Sequence variants of a minibinder against a Planctomycetia Trm112 family protein

The target was a Trm112 family protein from Planctomycetia, or possibly one domain of it, with the sequence: MIHPQLLSILRCPTTQSQLQIADQAVIESVNVAIARGKMQSRVMETLTRPLDSGLVNADGSLLMPVYENIPDMNPDDAIDLEQLEQLDQKTTEGSE

The starting binder was a helical miniprotein of 78 residues: SPAEDEEILANYTAADLRQIVRVFKKNLPYIPPRPFRALVKLQLKFVEQNPGDREAQSYADDFRDILARIDAIIAAAQ

Backbone model:
């Protein structure tokens, strides 16, 4: 678990907004997409490593991945969460 | 405040110090220096208050080096 004092100091590398620990449901959805090769970093690299957790910025747009309780604050490694909405829309339109 | 520091430190462990060292080493270019400086000083206070905690003592040199690097960054920006 990320120490609260540390969390309070970290800022989104793109928007400078405060960060929150991402909901488990968000992490599970991202990891499903990673396992299917459907999730990319901000620099369009396909992610292959499942996240242990993540930090989400204030407007919910970006997820900073966390591995072994250590956040990765490099903006290149951030995950644009709009990808989840786009995947959900494709699933709904495909109707299974 | 000193009272807030004491309450925070009462719940600290050496594992918290390890996490903070690892976060700094991984993310140095992306960490705001002034708030992090305050956090590093708080860790050194924990080390001072817990001389029998050998794991915490093992991070003391790391935190002193980190503090010196942060101070240099702040000084260069002035």
């Amino acid at each position: 678990m990320i120490h609260p004092q540390l969390l309070s100091i970290l800022r989104c590398p793109t928007t400078q907004s405060q960060l929150q620990i991402a909901d488990q449901a968000v992490i599970e959805s991202v990891n499903v997409a990673i396992a299917r090769g459907k999730m990319q970093s901000r620099v369009m690299e396909t992610l292959t490593r499942p996240l242990d957790s993540g930090l989400v910025n204030a407007d919910g747009s970006l997820l900073m991945p966390v591995y072994e309780n250590i956040p990765d604050m490099n903006p290149d490694d951030a995950i644009d969460l709009e990808q989840l909405e786009q995947l959900d829309q494709k699933t709904t339109e495909g109707s299974e | 405040s000193p009272a807030e520091d004491e309450e925070i430190l009462a719940n600290y462990t050496a594992a918290d110090l390890r996490q903070i060292v690892r976060v700094f080493k991984k993310n140095l270019p992306y960490i705001p220096p002034r708030p992090f400086r305050a956090l590093v000083k708080l860790q050194l206070k924990f080390v001072e208050q817990n001389p029998g905690d050998r794991e915490a003592q093992s991070y003391a040199d790391d935190f002193r080096d980190i503090l010196a690097r942060i101070d240099a960054i702040i000084a260069a920006a002035q």

The site combined two stretches of the target. Near the N-terminus, loop residues M1 to H3 led into helical Q5, L6 and I9, followed by L10 and R11. The second stretch ran from E68 to P75 and included a short strand, I70 to D72. The binder's second helix spanned both stretches, while its first and third helices met the N-terminal one. Below, residues belong to the binder unless assigned to the target.

All structures and mutation effects were computational predictions, not measurements. Each design was compared with its parent, the best sequence up to that point.

D16V, in the second helix, was predicted to be neutral. Valine rested against target H3 as the aspartate had, which suggested that this contact did not depend on a negative charge. The starting sequence remained the parent.

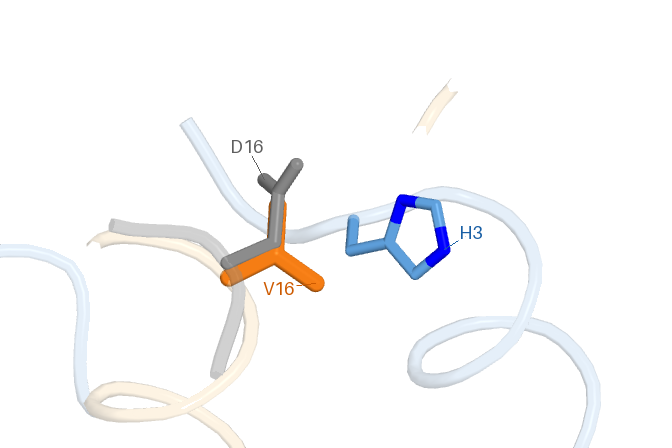
D16V beside target H3, with the old side chain in gray, the new one in orange and the target residue in blue. Only one of the repeated predictions is pictured each time, with dashes for its possible hydrogen bonds; some don't hold up in repeat predictions, and the text doesn't count them.

Y30W+L39K came out behind in the prediction and was dropped. Tryptophan covered the same target residues as the tyrosine, M73, N74 and P75. In the third helix, lysine kept the leucine's contact with target I9 and added a hydrogen bond to target Q5, while I20 reached target L6. A charge beside a nonpolar patch may have been costly, but the larger ring could also have been responsible.

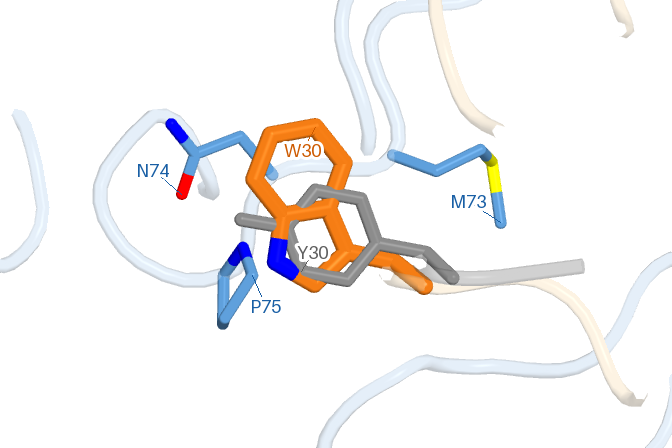
Y30W with target M73, N74 and P75.

With S1G+L42M, computed binding was essentially unchanged, and the parent was retained. Position 1 had no stable contact with the target as either serine or glycine. L42 also lacked one, and its methionine replacement only grazed target Q5, consistent with a position at the margin of the interface.

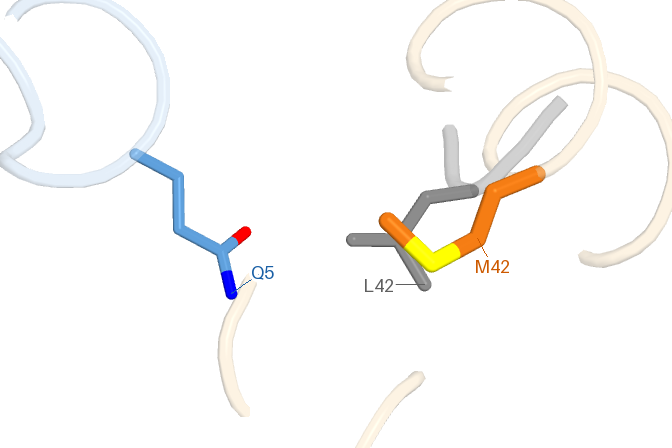
L42M with target Q5.

The predicted effect of R22N+Y30I was negative, and neither mutation was kept. Asparagine still met target I70 but could not reproduce the arginine's salt bridge to target E68. Isoleucine touched target M73 and N74 without reaching P75, and V23 lost contact with target I70. Both shorter side chains gave up interactions along the second helix, and their contributions could not be separated here.

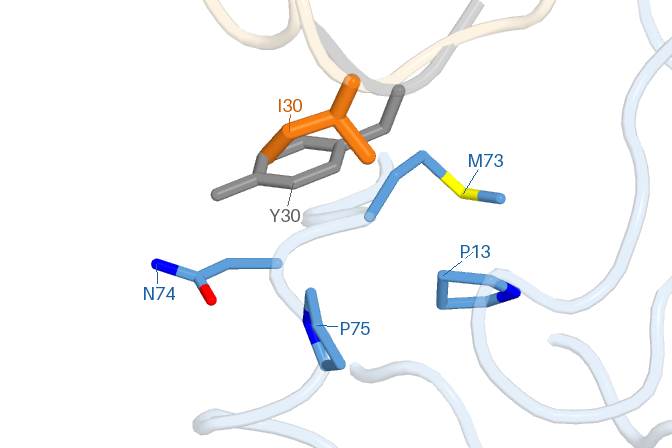
Y30I with target P13, M73, N74 and P75.

I8L+N27M was predicted to be strongly deleterious and was discarded. N27 had hydrogen-bonded to the backbone of target P71 and M73, whereas methionine simply lay against those residues and target L10. Leucine at position 8 kept the contact with target Q5 and added target H3. The binder shifted, bringing I31 onto target L6 and I9 and breaking the bonds from Q19 to the backbone of target M1 and H3. Loss of the amide at 27 was a plausible cause, since nonpolar contact cannot satisfy backbone polar groups.

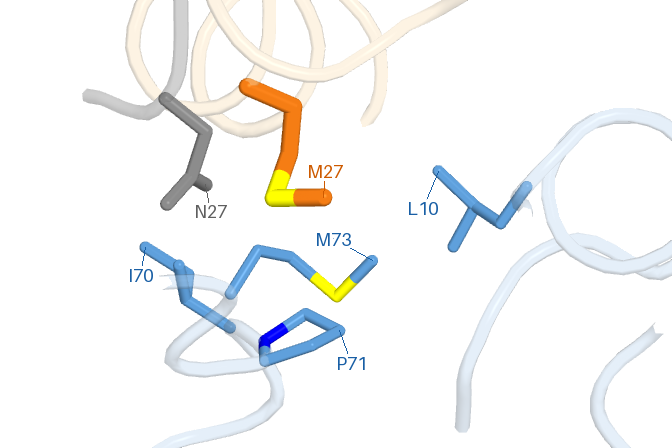
N27M with target L10, I70, P71 and M73, the old binder superimposed on the new pose.

Y12S came out ahead in the prediction and became the parent. The tyrosine, in the loop before the second helix, had leaned on target H3. Serine made no lasting target contact, while the more distant P32 gained one with target I9. The contacts did not clearly explain the gain, although removing the ring may have let the binder settle differently.

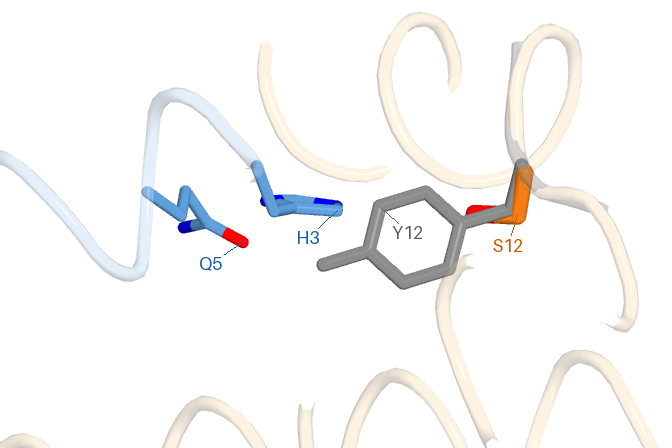
Y12S with target H3 and Q5.

On the Y12S parent, E7R had no appreciable predicted effect and was not carried forward. Neither glutamate nor arginine at this first-helix position engaged the target consistently, which probably explained why a full charge reversal was tolerated.

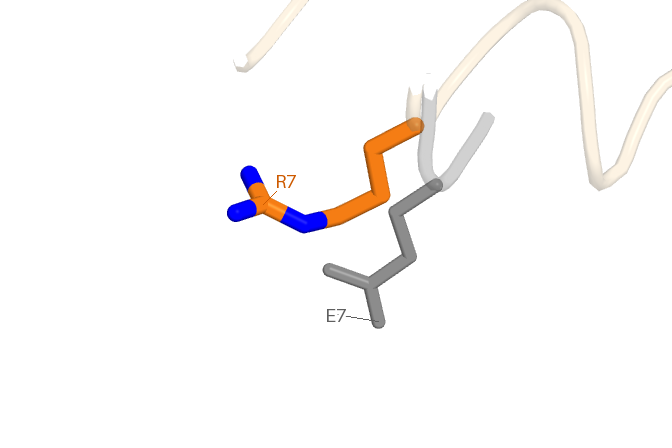
E7R, with no target residue near enough to be shown.

Computed binding went down with I8K+D16N, so the parent stood. Lysine gave up the contact that I8 had made with target Q5. Asparagine stayed against target H3 and formed a hydrogen bond to it, and Y30 gained one to target N74. Since position 16 had tolerated valine, the lysine was the likelier liability, though neither mutation was tested alone. Additional hydrogen bonds did not ensure a better prediction.

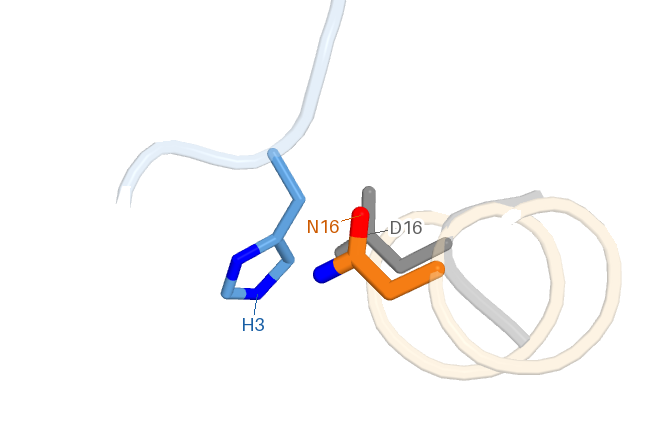
D16N with target H3.

F36G+A38G had a large positive predicted effect, and both third-helix mutations joined Y12S in the parent. F36 had rested on target L6, whereas glycine only brushed target I9. Position 38 had no persistent target contact before or after. In the preceding loop, I31 gained target L10 and P32 moved from target I9 to R11, while K26 in the second helix lost a contact with target I70. The bulky phenyl ring may have hindered a closer fit of the loop, but a contribution from A38G could not be excluded.

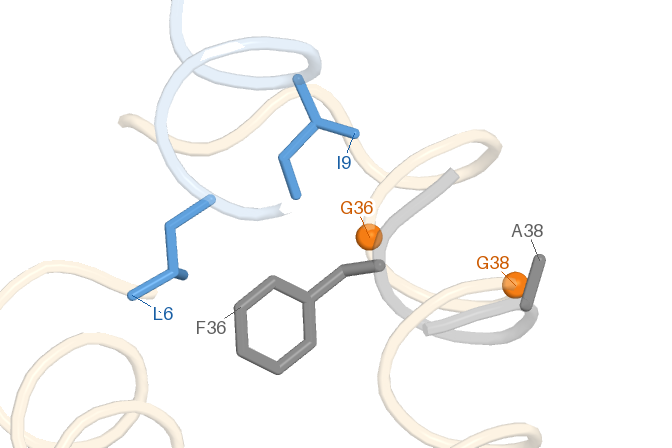
F36G+A38G with target L6 and I9.

Against this new parent, D16T+R22I was predicted to be neutral and was not adopted. Threonine maintained the contact with target H3. Isoleucine stayed on target I70 but forfeited the salt bridge to target E68, and contacts from Q19 to target I2 and from I20 to target L6 also disappeared. The salt bridge therefore seemed dispensable in this background, perhaps because exposed charges are already well solvated by water.

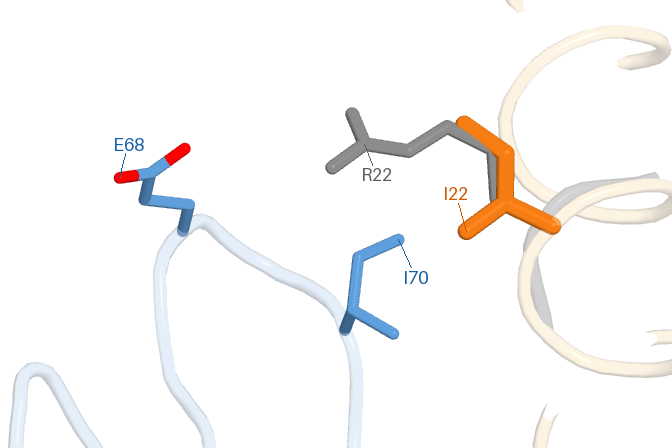
R22I with target E68 and I70.

P35W was expected to hurt binding and was set aside. Tryptophan preserved the proline's contact with target I9 and extended to target R11, which P32 no longer touched. F24 gained target I9 and K26 regained target I70. Despite these additions, the large indole may have displaced the neighbouring loop, or the rigid proline may have been helping to shape the start of the third helix.

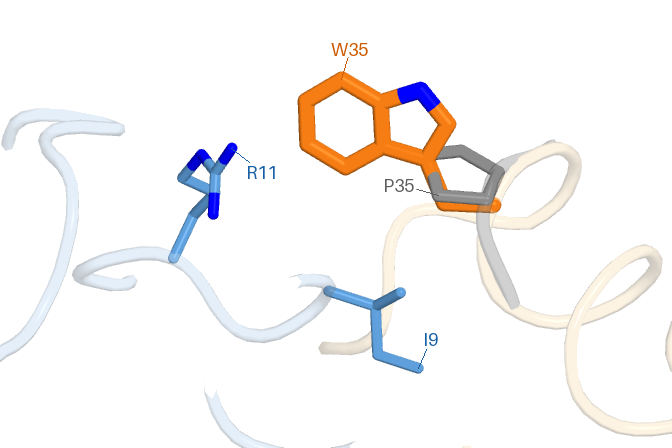
P35W with target I9 and R11.

V23F+K26W fell far behind the parent in the prediction. V23 had fitted among target L6, I70 and P71; phenylalanine left I70 and reached target L10 and M73. Tryptophan lay on target I70 in place of the lysine's contact with target D72. Q19 lost target I2 and its backbone bond to target N69, and I31 lost target L10. The added aromatic bulk probably crowded the middle of the interface, although neither ring could be blamed individually.

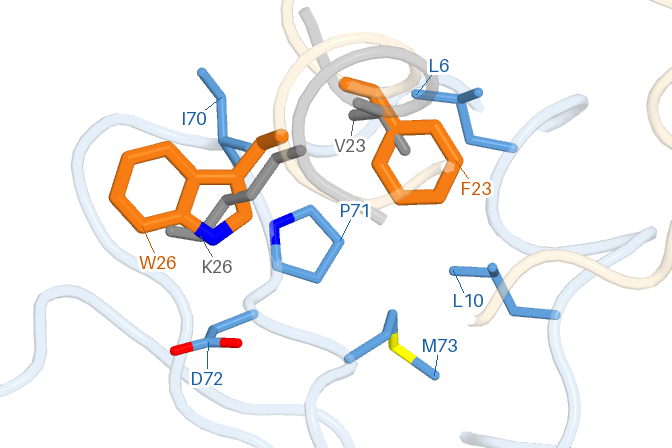
V23F+K26W with target L6, L10, I70, P71, D72 and M73.

V23S left computed binding about level, and valine was kept. Serine only skimmed target L6, N69, I70 and P71. Q19 and I20 both lost target L6, and Q19 lost its bond to target N69, while contacts formed between Q19 and target H3 and between K26 and target I70. Close nonpolar contact at position 23 thus appeared unnecessary, and a small polar residue was accommodated.

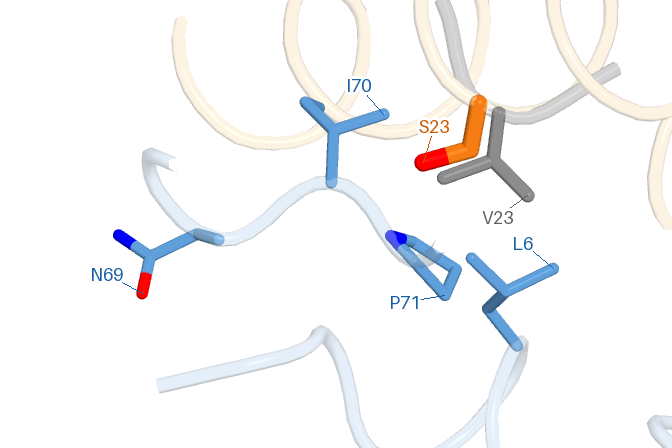
V23S with target L6, N69, I70 and P71.

With N27L, computed binding went down sharply, and the mutation was rejected. Leucine, similar in size to asparagine, sat against target P71 and M73 but could not hydrogen-bond to their backbone. Along the same helix, Q19 lost its bond to target N69, R22 its salt bridge to target E68, and V23 its contact with target I70. This single mutation, in agreement with I8L+N27M, suggested that the amide held the helix in register with the target strand.

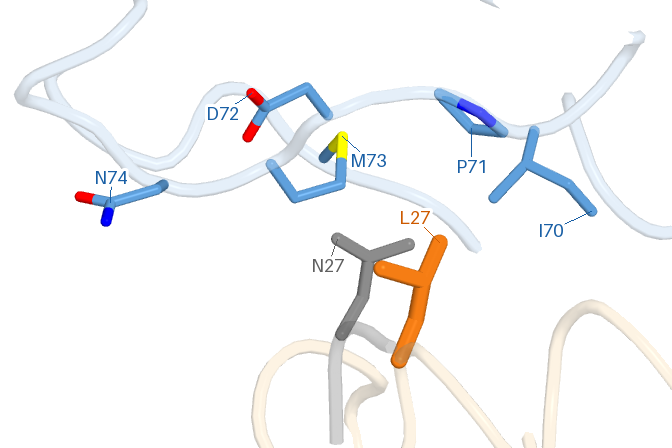
N27L with target I70, P71, D72, M73 and N74.

The predicted effect of Q19E was negligible, and the parent was unchanged. Glutamine had hydrogen-bonded to the backbone of target M1, H3 and N69. Glutamate, which accepts hydrogen bonds but normally cannot donate them, kept only the bond to target H3 and rested against that residue and target L6. K26 again met target I70. Part of the glutamine's network was apparently sufficient.

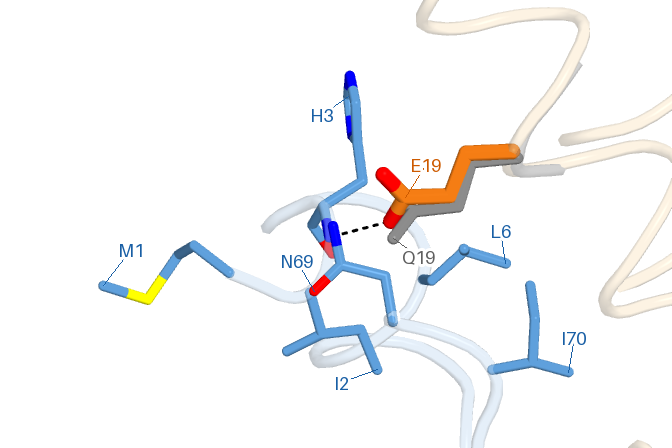
Q19E with target M1, I2, H3, L6, N69 and I70.

Q19F+Y30M was expected to hurt binding substantially and was not retained. Phenylalanine touched target I2, H3, L6, N69 and I70 but made none of the glutamine's backbone bonds. Methionine kept target M73 and P75 while losing N74; elsewhere, I20 left target L6 and K26 gained target I70. Given the tolerance of glutamate, covering the backbone with a wholly nonpolar ring was a reasonable explanation, though Y30M may have shared the cost.

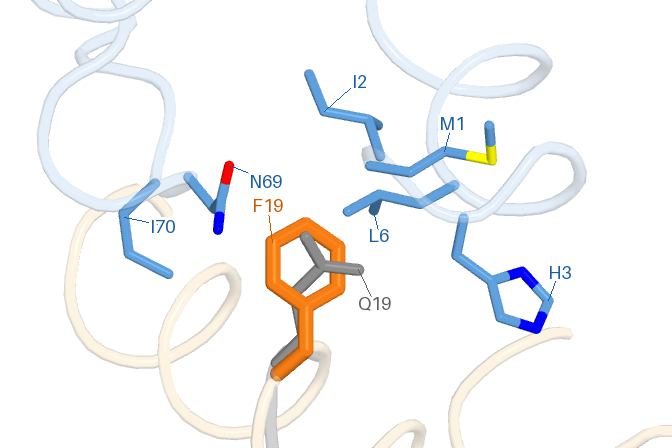
Q19F with target M1, I2, H3, L6, N69 and I70.

The best design of the series carried Y12S+F36G+A38G. It came out far ahead of the start in the prediction, with a confidently modelled interface, and had the sequence: SPAEDEEILANSTAADLRQIVRVFKKNLPYIPPRPGRGLVKLQLKFVEQNPGDREAQSYADDFRDILARIDAIIAAAQ

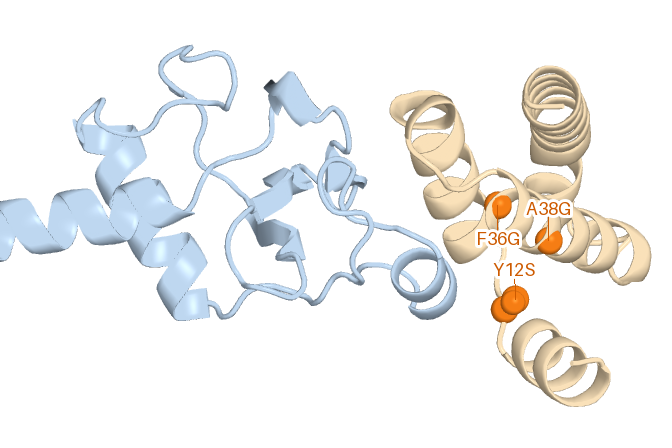
The final complex, with the target in pale blue, the binder in pale orange and the side chains that differ from the start as orange spheres.

Overall, the predictions favored a second helix that offered polar side chains to the target's backbone. The clearest preference was for asparagine at 27, bonded to target P71 and M73. Position 19 accepted glutamine or glutamate, both bonded to target H3, and position 23 accepted a small residue, valine or serine. Tyrosine at 30, over target M73 to P75, remained the safest choice, since every design replacing it fell behind, although always with a second mutation. Around target Q5 to R11, the best design used I8, I20, I31, P32, P35 and L39 for nonpolar contact, together with serine at 12 and the glycine pair at 36 and 38. Positions 1, 7 and 42 tolerated the changes tried, as did 16 with valine or threonine and 22 with isoleucine.

The predictions disfavored a hydrophobic residue at 27 and tryptophan at 35. On the weaker evidence of paired mutations, they also argued against aromatic rings at 19, 23, 26 and 36 and against lysine at 8 and 39. For this target, they favored preserving hydrogen bonds to the backbone and trimming bulk beside the N-terminal stretch over adding contacts with larger side chains.